Antibody Fv design against an ESAT-6-like protein from Bacilli

Target sequence: MSGQIRMSPAELRDRSKTYGRKGQDIEQILRELEQLQEQLRGEWEGEAFRKFDDQFQQLKPKVTDFSNLMHQIEQQLSKTATAVEENDAALSRNFGLN

Starting design, numbered sequentially along each chain: VH: EVQLVESGGGLVQPGGSLRLSCAASGFRFEYYEMNWVRQAPGKGLEWVSYINSMGDIIYYADSVKGRFTISRDNAKNSLYLQMNSLRAEDTAVYYCARDDIYEDETVVTNYFDYWGQGTLVTVSS VL: DIVMTQSPLSLPVTPGEPASISCRSSQSVLQFTGNSLLDWYLQKPGQSPQLLIYLVSNRFSGVPDRFSGSGSGTDFTLKISRVEAEDVGVYYCMQNYYLYTFGQGTRLEIK

Predicted complex (target, then binder):
């Protein structure tokens, strides 16, 4: 593991958190747009809005999937950093007297 | 035996400066994110600043942006808070807090698992 | 920023009785993956804060099972099933969804 990774566990963990933050940013953008969409639905009637709203509803799962991917990448990178830390600690404990 | 010990607090006049230190021991300091959290006398907790383990990602509360600078020295196991242009409302006990990661199959998050004893900063004429 | 609002701010309780503390966020702290990023801290008299509960409902190591948390999104509750004298202190909720924000605190007192 460590021989294939060119950064420390701390650096890898920091990079992983960027993905989590970006996932949450995407969530907030979608929440803001959902609030606007709900306001428009209450004030805008007719076929044009229904078609617009349909397109928005089709977009939501794609945005959700992208956010979920960011969190998944964070989890994978964070678990990798933890595994490297644990392996390094185990190797350090092997130095001792008989 | 994780320990965090703050120092550098004291009495200072408005407009003055102080530098707080937090000495860490009992853990791999360079693996952890760190925070400053303050508490004005008789008041609640207020998060002040965050620094990642590498020292290259930093956030501040709006109330201190432009006046406070967080830094760390991983070789010395130390966290710092440089406070400039101090105001009476900066009067508080300042805590350093270790930001530890929690992870499972569904989430990665952080929490403040160890806190120092705090150092008092008093800003008064 | 996300504002955290607690109620009540002062909570006198008879020993052995339950206690309930509410925390509400100005914005959702729910990740799309289903986790709300909400923690609870306790500050006992004369001490530094200590972590009680993370991710809404997970008790931190050494925290008694009379403490429980619940909620999602914007509304959260900390419950103590039977208050003991050692539970006296100020309880804070904190969100870590966007930076960090504490509630104003709830002072639990024995009457």
């Amino acid at each position: 593991m460590s021989g294939q990774i060119r950064m420390s566990p701390a650096e890898l963990r920091d990079r992983s958190k960027t993905y989590g933050r970006k996932g949450q940013d995407i969530e907030q953008i979608l929440r803001e747009l959902e609030q606007l969409q709900e306001q428009l639905r209450g004030e805008w009637e007719g076929e044009a809005f229904r078609k617009f709203d349909d397109q928005f509803q089709q977009l939501k799962p794609k945005v959700t999937d992208f956010s979920n991917l960011m969190h998944q990448i964070e989890q994978q990178l964070s678990k990798t950093a933890t595994a490297v830390e644990e392996n390094d600690a185990a190797l350090s404990r092997n130095f001792g007297l008989n | 035996e994780v320990q965090l010990v703050e120092s550098g607090g004291g009495l200072v006049q408005p407009g003055g400066s102080l530098r707080l230190s937090c000495a860490a021991s009992g853990f791999r300091f360079e693996y952890y994110e760190m925070n400053w959290v303050r508490q004005a006398p008789g008041k609640g907790l207020e998060w002040v600043s965050y620094i990642n383990s590498m020292g290259d990602i930093i956030y501040y509360a709006d109330s201190v942006k432009g006046r406070f600078t967080i830094s760390r020295d991983n070789a010395k196991n130390s966290l710092y808070l440089q406070m400039n242009s101090l105001r009476a409302e900066d009067t508080a006990v300042y805590y350093c807090a270790r930001d530890d990661i929690y992870e499972d199959e569904t989430v990665v998050t952080n929490y403040f698992d160890y806190w120092g004893q705090g150092t008092l900063v008093t800003v008064s004429s | 920023d996300i504002v955290m609002t607690q109620s009540p701010l002062s909570l006198p309780v008879t020993p052995g009785e339950p206690a309930s503390i509410s925390c509400r966020s100005s914005q959702s702290v729910l990740q799309f993956t289903g986790n709300s990023l909400l923690d609870w801290y306790l500050q006992k008299p004369g001490q530094s804060p200590q972590l009680l509960i993370y991710l809404v409902s997970n008790r931190f190591s050494g925290v008694p099972d009379r403490f429980s948390g619940s909620g999602s999104g914007t509304d959260f509750t900390l419950k103590i099933s039977r208050v003991e004298a050692e539970d006296v202190g100020v309880y804070y909720c904190m969100q870590n969804y966007y930076l960090y924000t504490f509630g104003q605190g709830t002072r639990l007192e024995i009457k």

All structures and outcomes described here came from prediction, and none from experiment.

1. The first mutant combined VH Y31->I and VH I101->T, and predicted binding was essentially unchanged. In CDR-H1, the tyrosine had rested against target E85, whereas the smaller isoleucine met target A10. In CDR-H3, VH I101 had lain against target R13, and the threonine instead hydrogen-bonded to target K17. Each position traded one partner for another, perhaps of similar value, and the starting design was kept.

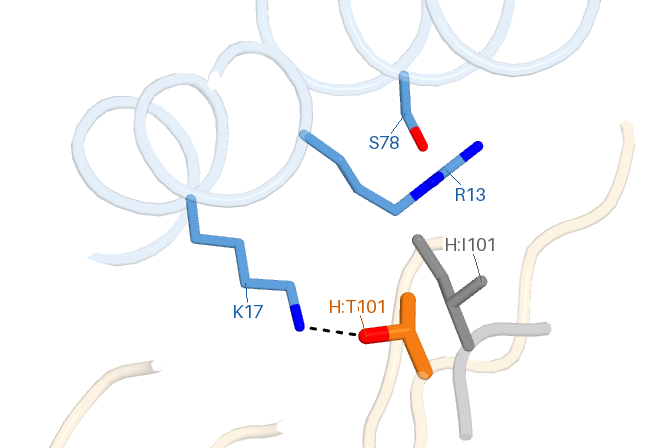
VH I101->T is shown with target R13, K17 and S78, with the old side chain in gray, the new one in orange and target residues in blue. Throughout, dashed lines are the polar contacts of just the one model drawn; the text goes by what most predictions agree on, which may be fewer bonds.

2. VL L30->Y with VL Y97->N was expected to hurt. The model could not place this mutant reliably, so its contacts were unknown. Previously, VL L30 in CDR-L1 had bonded through its backbone to target R31, while VL Y97 in CDR-L3 had hydrogen-bonded to target Q24, E27 and R31 and lain against target Q28. Asparagine may have been too short to span those residues, though the bulky new tyrosine could also have been responsible. Neither substitution was retained.

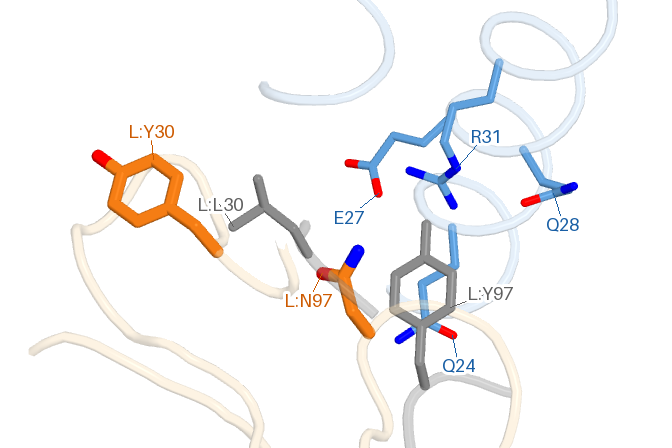
VL Y97->N and VL L30->Y are shown with target Q24, E27, Q28 and R31.

3. The calculation neither favored nor disfavored VL S28->A with VL T33->I, both in CDR-L1. Alanine lacked the hydroxyl through which VL S28 had bonded to target R31, and only grazed that residue. Isoleucine sat against target N68 and H71, as the threonine had. Elsewhere, VH E33 gained a salt bridge to target R21. Either the serine's bond mattered little or such gains offset its loss. The starting design stayed in place.

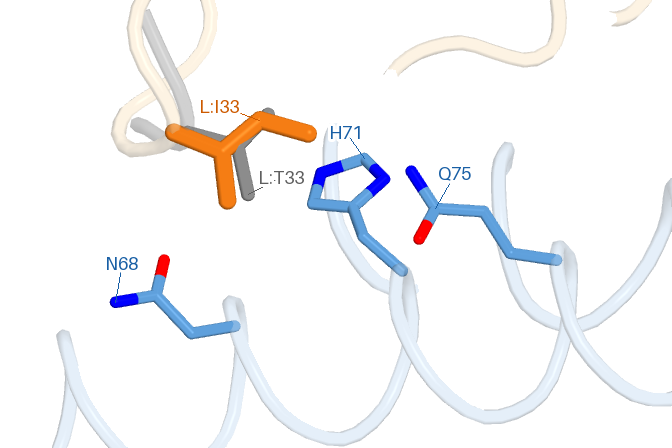
VL T33->I is shown with target N68, H71 and Q75.

4. With VL S28->G alone, predicted binding was reduced. The hydrogen bond and nearly all contact with target R31 disappeared, and VL Y97 lost its contact with target Q28. The alanine mutant had shown the same losses without a net penalty, so they did not fully explain this result. One possibility was that glycine, having no side chain, made CDR-L1 too flexible. The serine was kept.

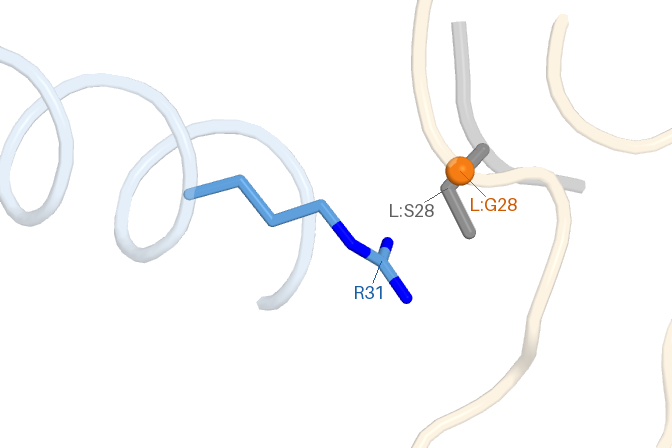
VL S28->G is shown beside target R31.

5. The mutant carrying VH Y31->K and VL Y97->H was expected to be a weaker binder. The lysine turned a simple contact with target E85 into a salt bridge. The histidine still hydrogen-bonded to target Q24, E27 and R31, but lost the tyrosine's bond to the backbone of target Q24 and its packing against target Q24 and Q28. The smaller ring probably covered this patch less well, and an exposed salt bridge often repays little because water competes for both charges. The effects could not be separated, and both substitutions were dropped.

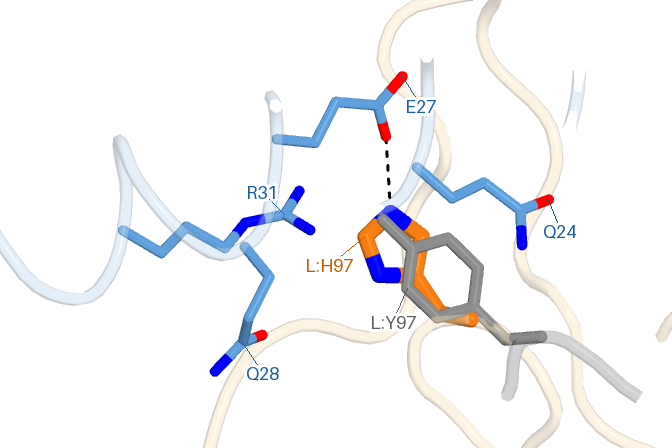
VL Y97->H is shown with target Q24, E27, Q28 and R31.

6. VL Q31->R together with VL Y98->K was expected to help. The glutamine in CDR-L1 had bonded to target Q24 and touched target H71. Arginine, longer and positively charged, hydrogen-bonded to both and added a salt bridge to target E74. In CDR-L3, VL Y98 had made no lasting contact, and the lysine only brushed target Q28. The contacts pointed to the arginine as the likelier source of the gain, although it was not tested alone. Both were carried forward into the best design so far.

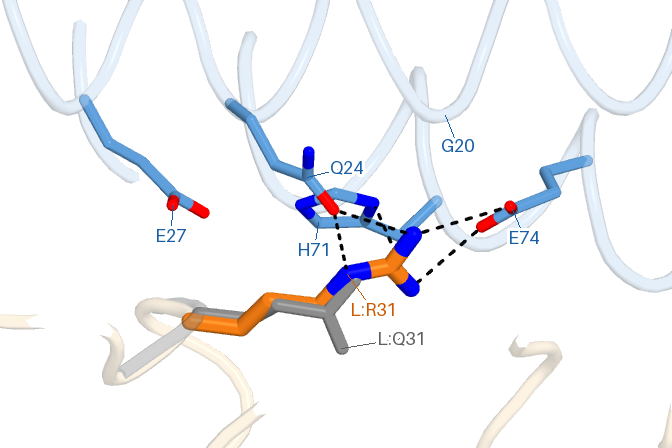
VL Q31->R is shown with target G20, Q24, E27, H71 and E74.

7. Predicted binding was sharply reduced by VH N52->K with VL F32->K, and no dependable model of the complex emerged. VH N52 in CDR-H2 had hydrogen-bonded to target D14. VL F32 in CDR-L1 had nestled among target E27, L30, R31 and T64, with its backbone bonded to target E27. A charged lysine was probably a poor replacement for a ring covering leucine and the nonpolar parts of its neighbors, and the other lysine may have crowded the space around target D14. Both were discarded.

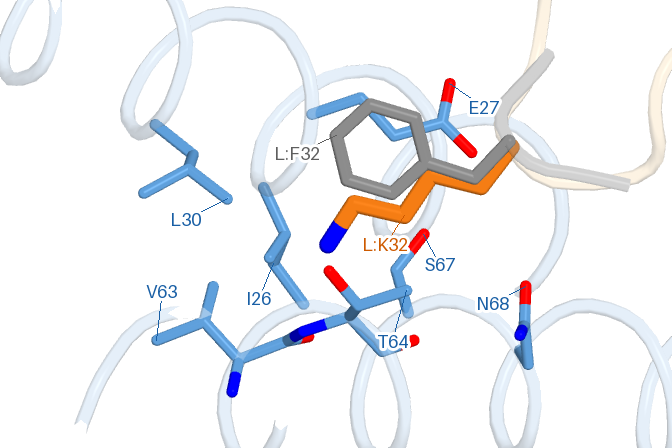
VL F32->K, laid onto the earlier design's pose, is shown with target residues including E27, L30, T64 and S67.

8. The calculation favored VH I57->T with VL L30->Q. At the edge of the interface in CDR-H2, the isoleucine had grazed target T18, and the threonine grazed target R21. The glutamine kept the leucine's backbone bond to target R31. Nearby, VH S53 gained a backbone bond to target D14, and VL S28 regained a bond to target R31 that had lapsed in mutant 6. The new side chains' own contacts did not explain the gain, but polar groups may have suited these peripheral positions better than hydrophobic ones. This mutant became the best design so far.

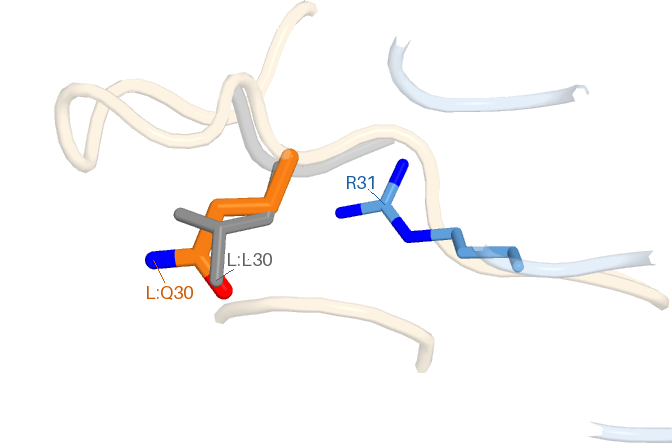
VL L30->Q is shown beside target R31.

9. VH D104->E with VL Y97->H was expected to be a much weaker binder. In CDR-H3, the aspartate's backbone bond to target Q75 gave way to only faint contact with target Q75 and K79. The histidine bonded to target Q24 but lost the tyrosine's links to target E27, Q28 and R31, and VL S28 also let go of target R31. A second setback involving histidine suggested that the tyrosine's reach mattered, though the glutamate may have shared the blame. Neither was adopted.

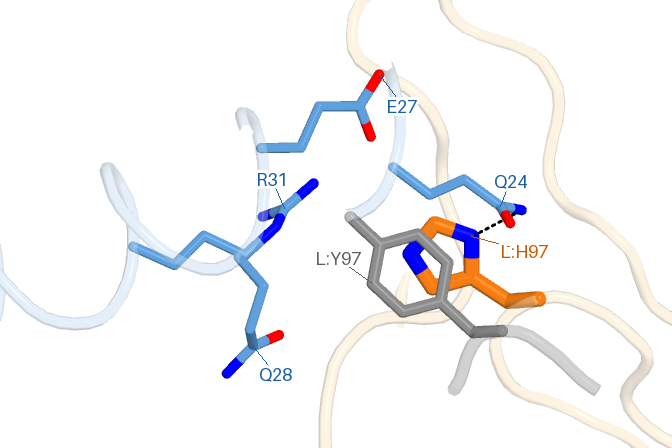
VL Y97->H is shown with target Q24, E27, Q28 and R31.

10. VH S53->T with VL Q30->N was disfavored by the calculation. In CDR-H2, threonine preserved the serine's side-chain and backbone bonds to target D14 and added some packing there. Asparagine preserved the glutamine's backbone bond to target R31. Since no contact was lost, the contacts offered no explanation. Threonine and asparagine have different backbone preferences from the residues they replaced, which might have strained either loop. The best design so far stood.

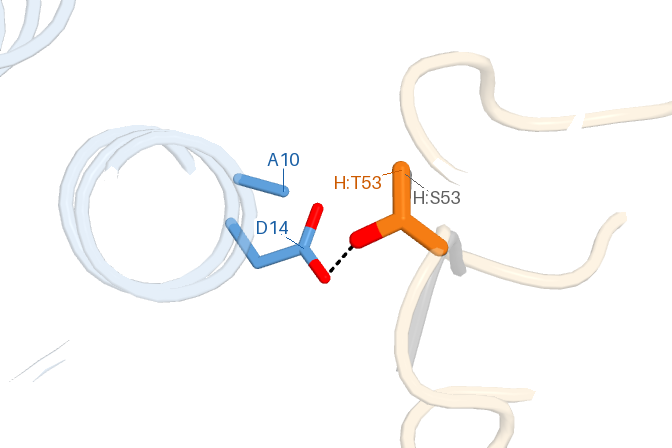
VH S53->T is shown with target A10 and D14.

11. After VH E30->D, predicted binding was about the same. This CDR-H1 residue only skimmed target A10, both before and after. Shortening the side chain while keeping its charge presumably made little difference so far out on the rim, and the glutamate remained.

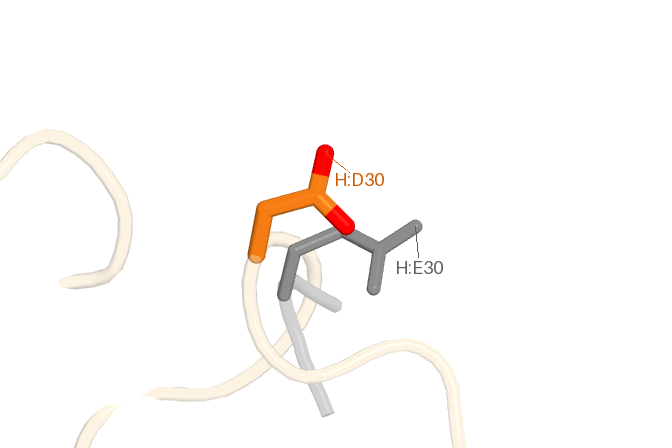
VH E30->D is shown, with no target residue close enough to be drawn.

12. VH N52->P with VL R31->K was expected neither to help nor to hurt. Proline gave up the asparagine's hydrogen bond but still lay against target D14. Lysine lost the arginine's contacts with target Q24, yet kept the packing against target H71 and the salt bridge to target E74. Meanwhile, VH D99 gained a salt bridge to target K17. Unless that gain masked a cost, a compact residue seemed sufficient at VH position 52, and a long, positive one at VL position 31. The mutant was not carried forward.

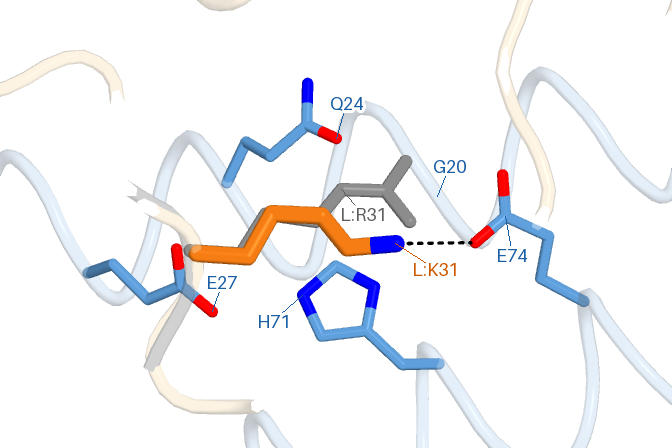
VL R31->K is shown with target G20, Q24, E27, H71 and E74.

13. Predicted binding was improved by the single substitution VH D99->E. In the best design so far, this aspartate at the base of CDR-H3 had no consistent contact with the target. Glutamate, longer by one methylene, formed a salt bridge with target K17. That lysine also gained a hydrogen bond from VL Y100 while losing one from VH N110. With the charge unchanged, the benefit most likely came from better reach. The glutamate joined the best design so far.

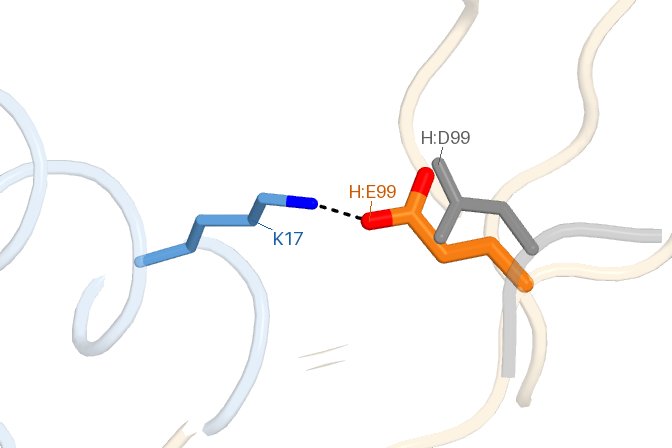
VH D99->E is shown beside target K17.

14. The pairing of VH D104->E and VL R31->S was expected to hurt. The backbone bond at VH position 104 moved from target Q75 to target K79. Serine hydrogen-bonded to target E27 and H71, but lost the arginine's hold on target Q24 and its salt bridge to target E74. Lysine had kept that bridge and been tolerated, which suggested that the charge mattered. However, VH D104->E had also appeared in an earlier disfavored mutant, so the cause remained uncertain. Both were rejected.

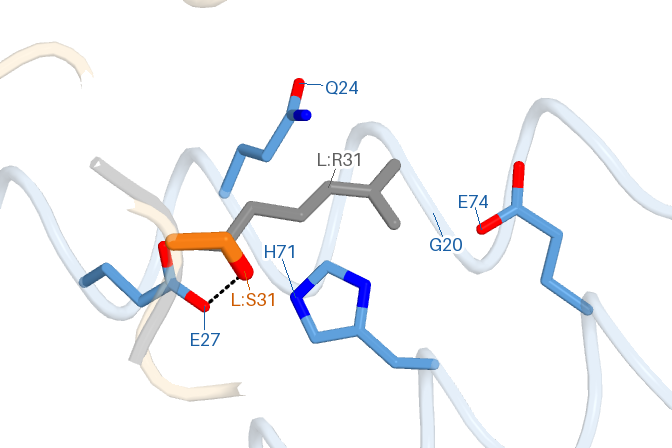
VL R31->S is shown with target G20, Q24, E27, H71 and E74.

15. The calculation strongly disfavored VH N52->K with VL Y97->W. The lysine bonded to target T18 and the backbone of target D14, but formed no salt bridge with that aspartate. Tryptophan lay against target E27 and R31 and kept the backbone bond to target Q24, while losing the tyrosine's side-chain hydrogen bonds. VL S28 again lost its side-chain bond to target R31. A large ring apparently could not stand in for the tyrosine's hydroxyl, and lysine may again have been too long, but neither was tested alone. Neither was kept.

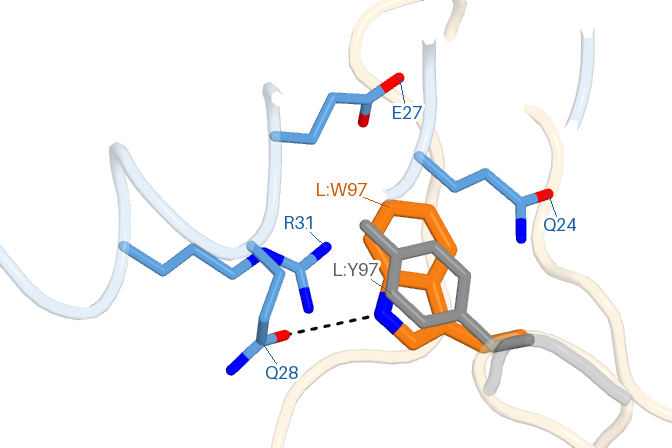
VL Y97->W is shown with target Q24, E27, Q28 and R31.

16. VL N58->K left predicted binding essentially unchanged. Neither the asparagine nor the lysine at this CDR-L2 position made lasting contact with the target, so the added charge presumably had no partner. The asparagine was retained.

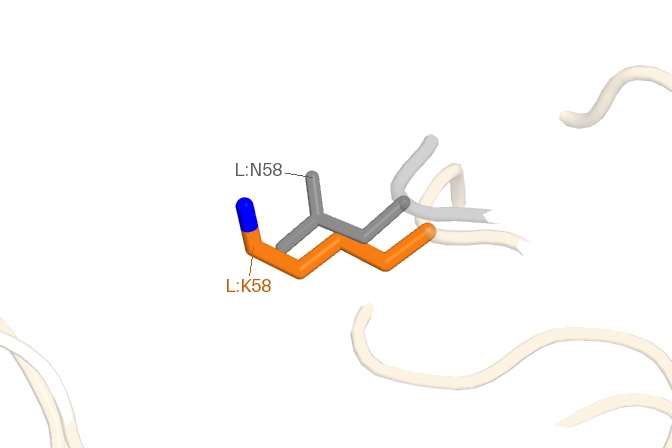
VL N58->K is shown, with no target residue near enough to be drawn.

The best design overall was mutant 13, which carried VH I57->T and D99->E along with VL L30->Q, Q31->R and Y98->K. It was expected to be a much stronger binder than the starting design, and its interface was modelled with confidence.

Final design: VH: EVQLVESGGGLVQPGGSLRLSCAASGFRFEYYEMNWVRQAPGKGLEWVSYINSMGDTIYYADSVKGRFTISRDNAKNSLYLQMNSLRAEDTAVYYCAREDIYEDETVVTNYFDYWGQGTLVTVSS VL: DIVMTQSPLSLPVTPGEPASISCRSSQSVQRFTGNSLLDWYLQKPGQSPQLLIYLVSNRFSGVPDRFSGSGSGTDFTLKISRVEAEDVGVYYCMQNYKLYTFGQGTRLEIK

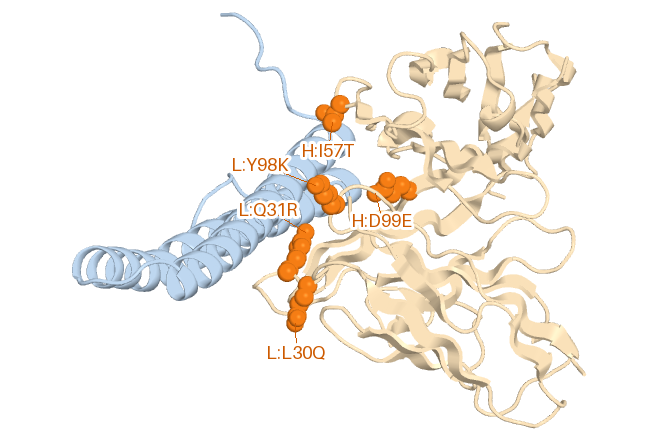
The whole final complex is shown with the target in pale blue, the binder in pale orange and the side chains that differ from the start as orange spheres.

Against this largely helical, polar target surface, the predictions favored charged side chains long enough to reach their partners. The clearest case was glutamate at VH position 99, which joined VH E33 in pairing with target K17. At VL position 31, arginine or lysine reached target E74.

The predictions also favored keeping VL Y97, which linked target Q24, E27, Q28 and R31, and VL F32, which covered the patch around target L30 and T64. Compact residues at VH positions 52 and 53 suited target D14. VH E103 and V108 met the surface around target S78 throughout, but were never varied. Polar residues at VH position 57 and VL position 30 were favored as a pair, while VH position 30 and VL position 58 tolerated the changes tried.

The predictions argued against glycine at VL position 28. Less certainly, because these changes came in pairs, they argued against replacing VL Y97, putting lysine at VH position 52 or VL position 32, putting serine at VL position 31, lengthening VH D104, or combining VH S53->T with VL Q30->N.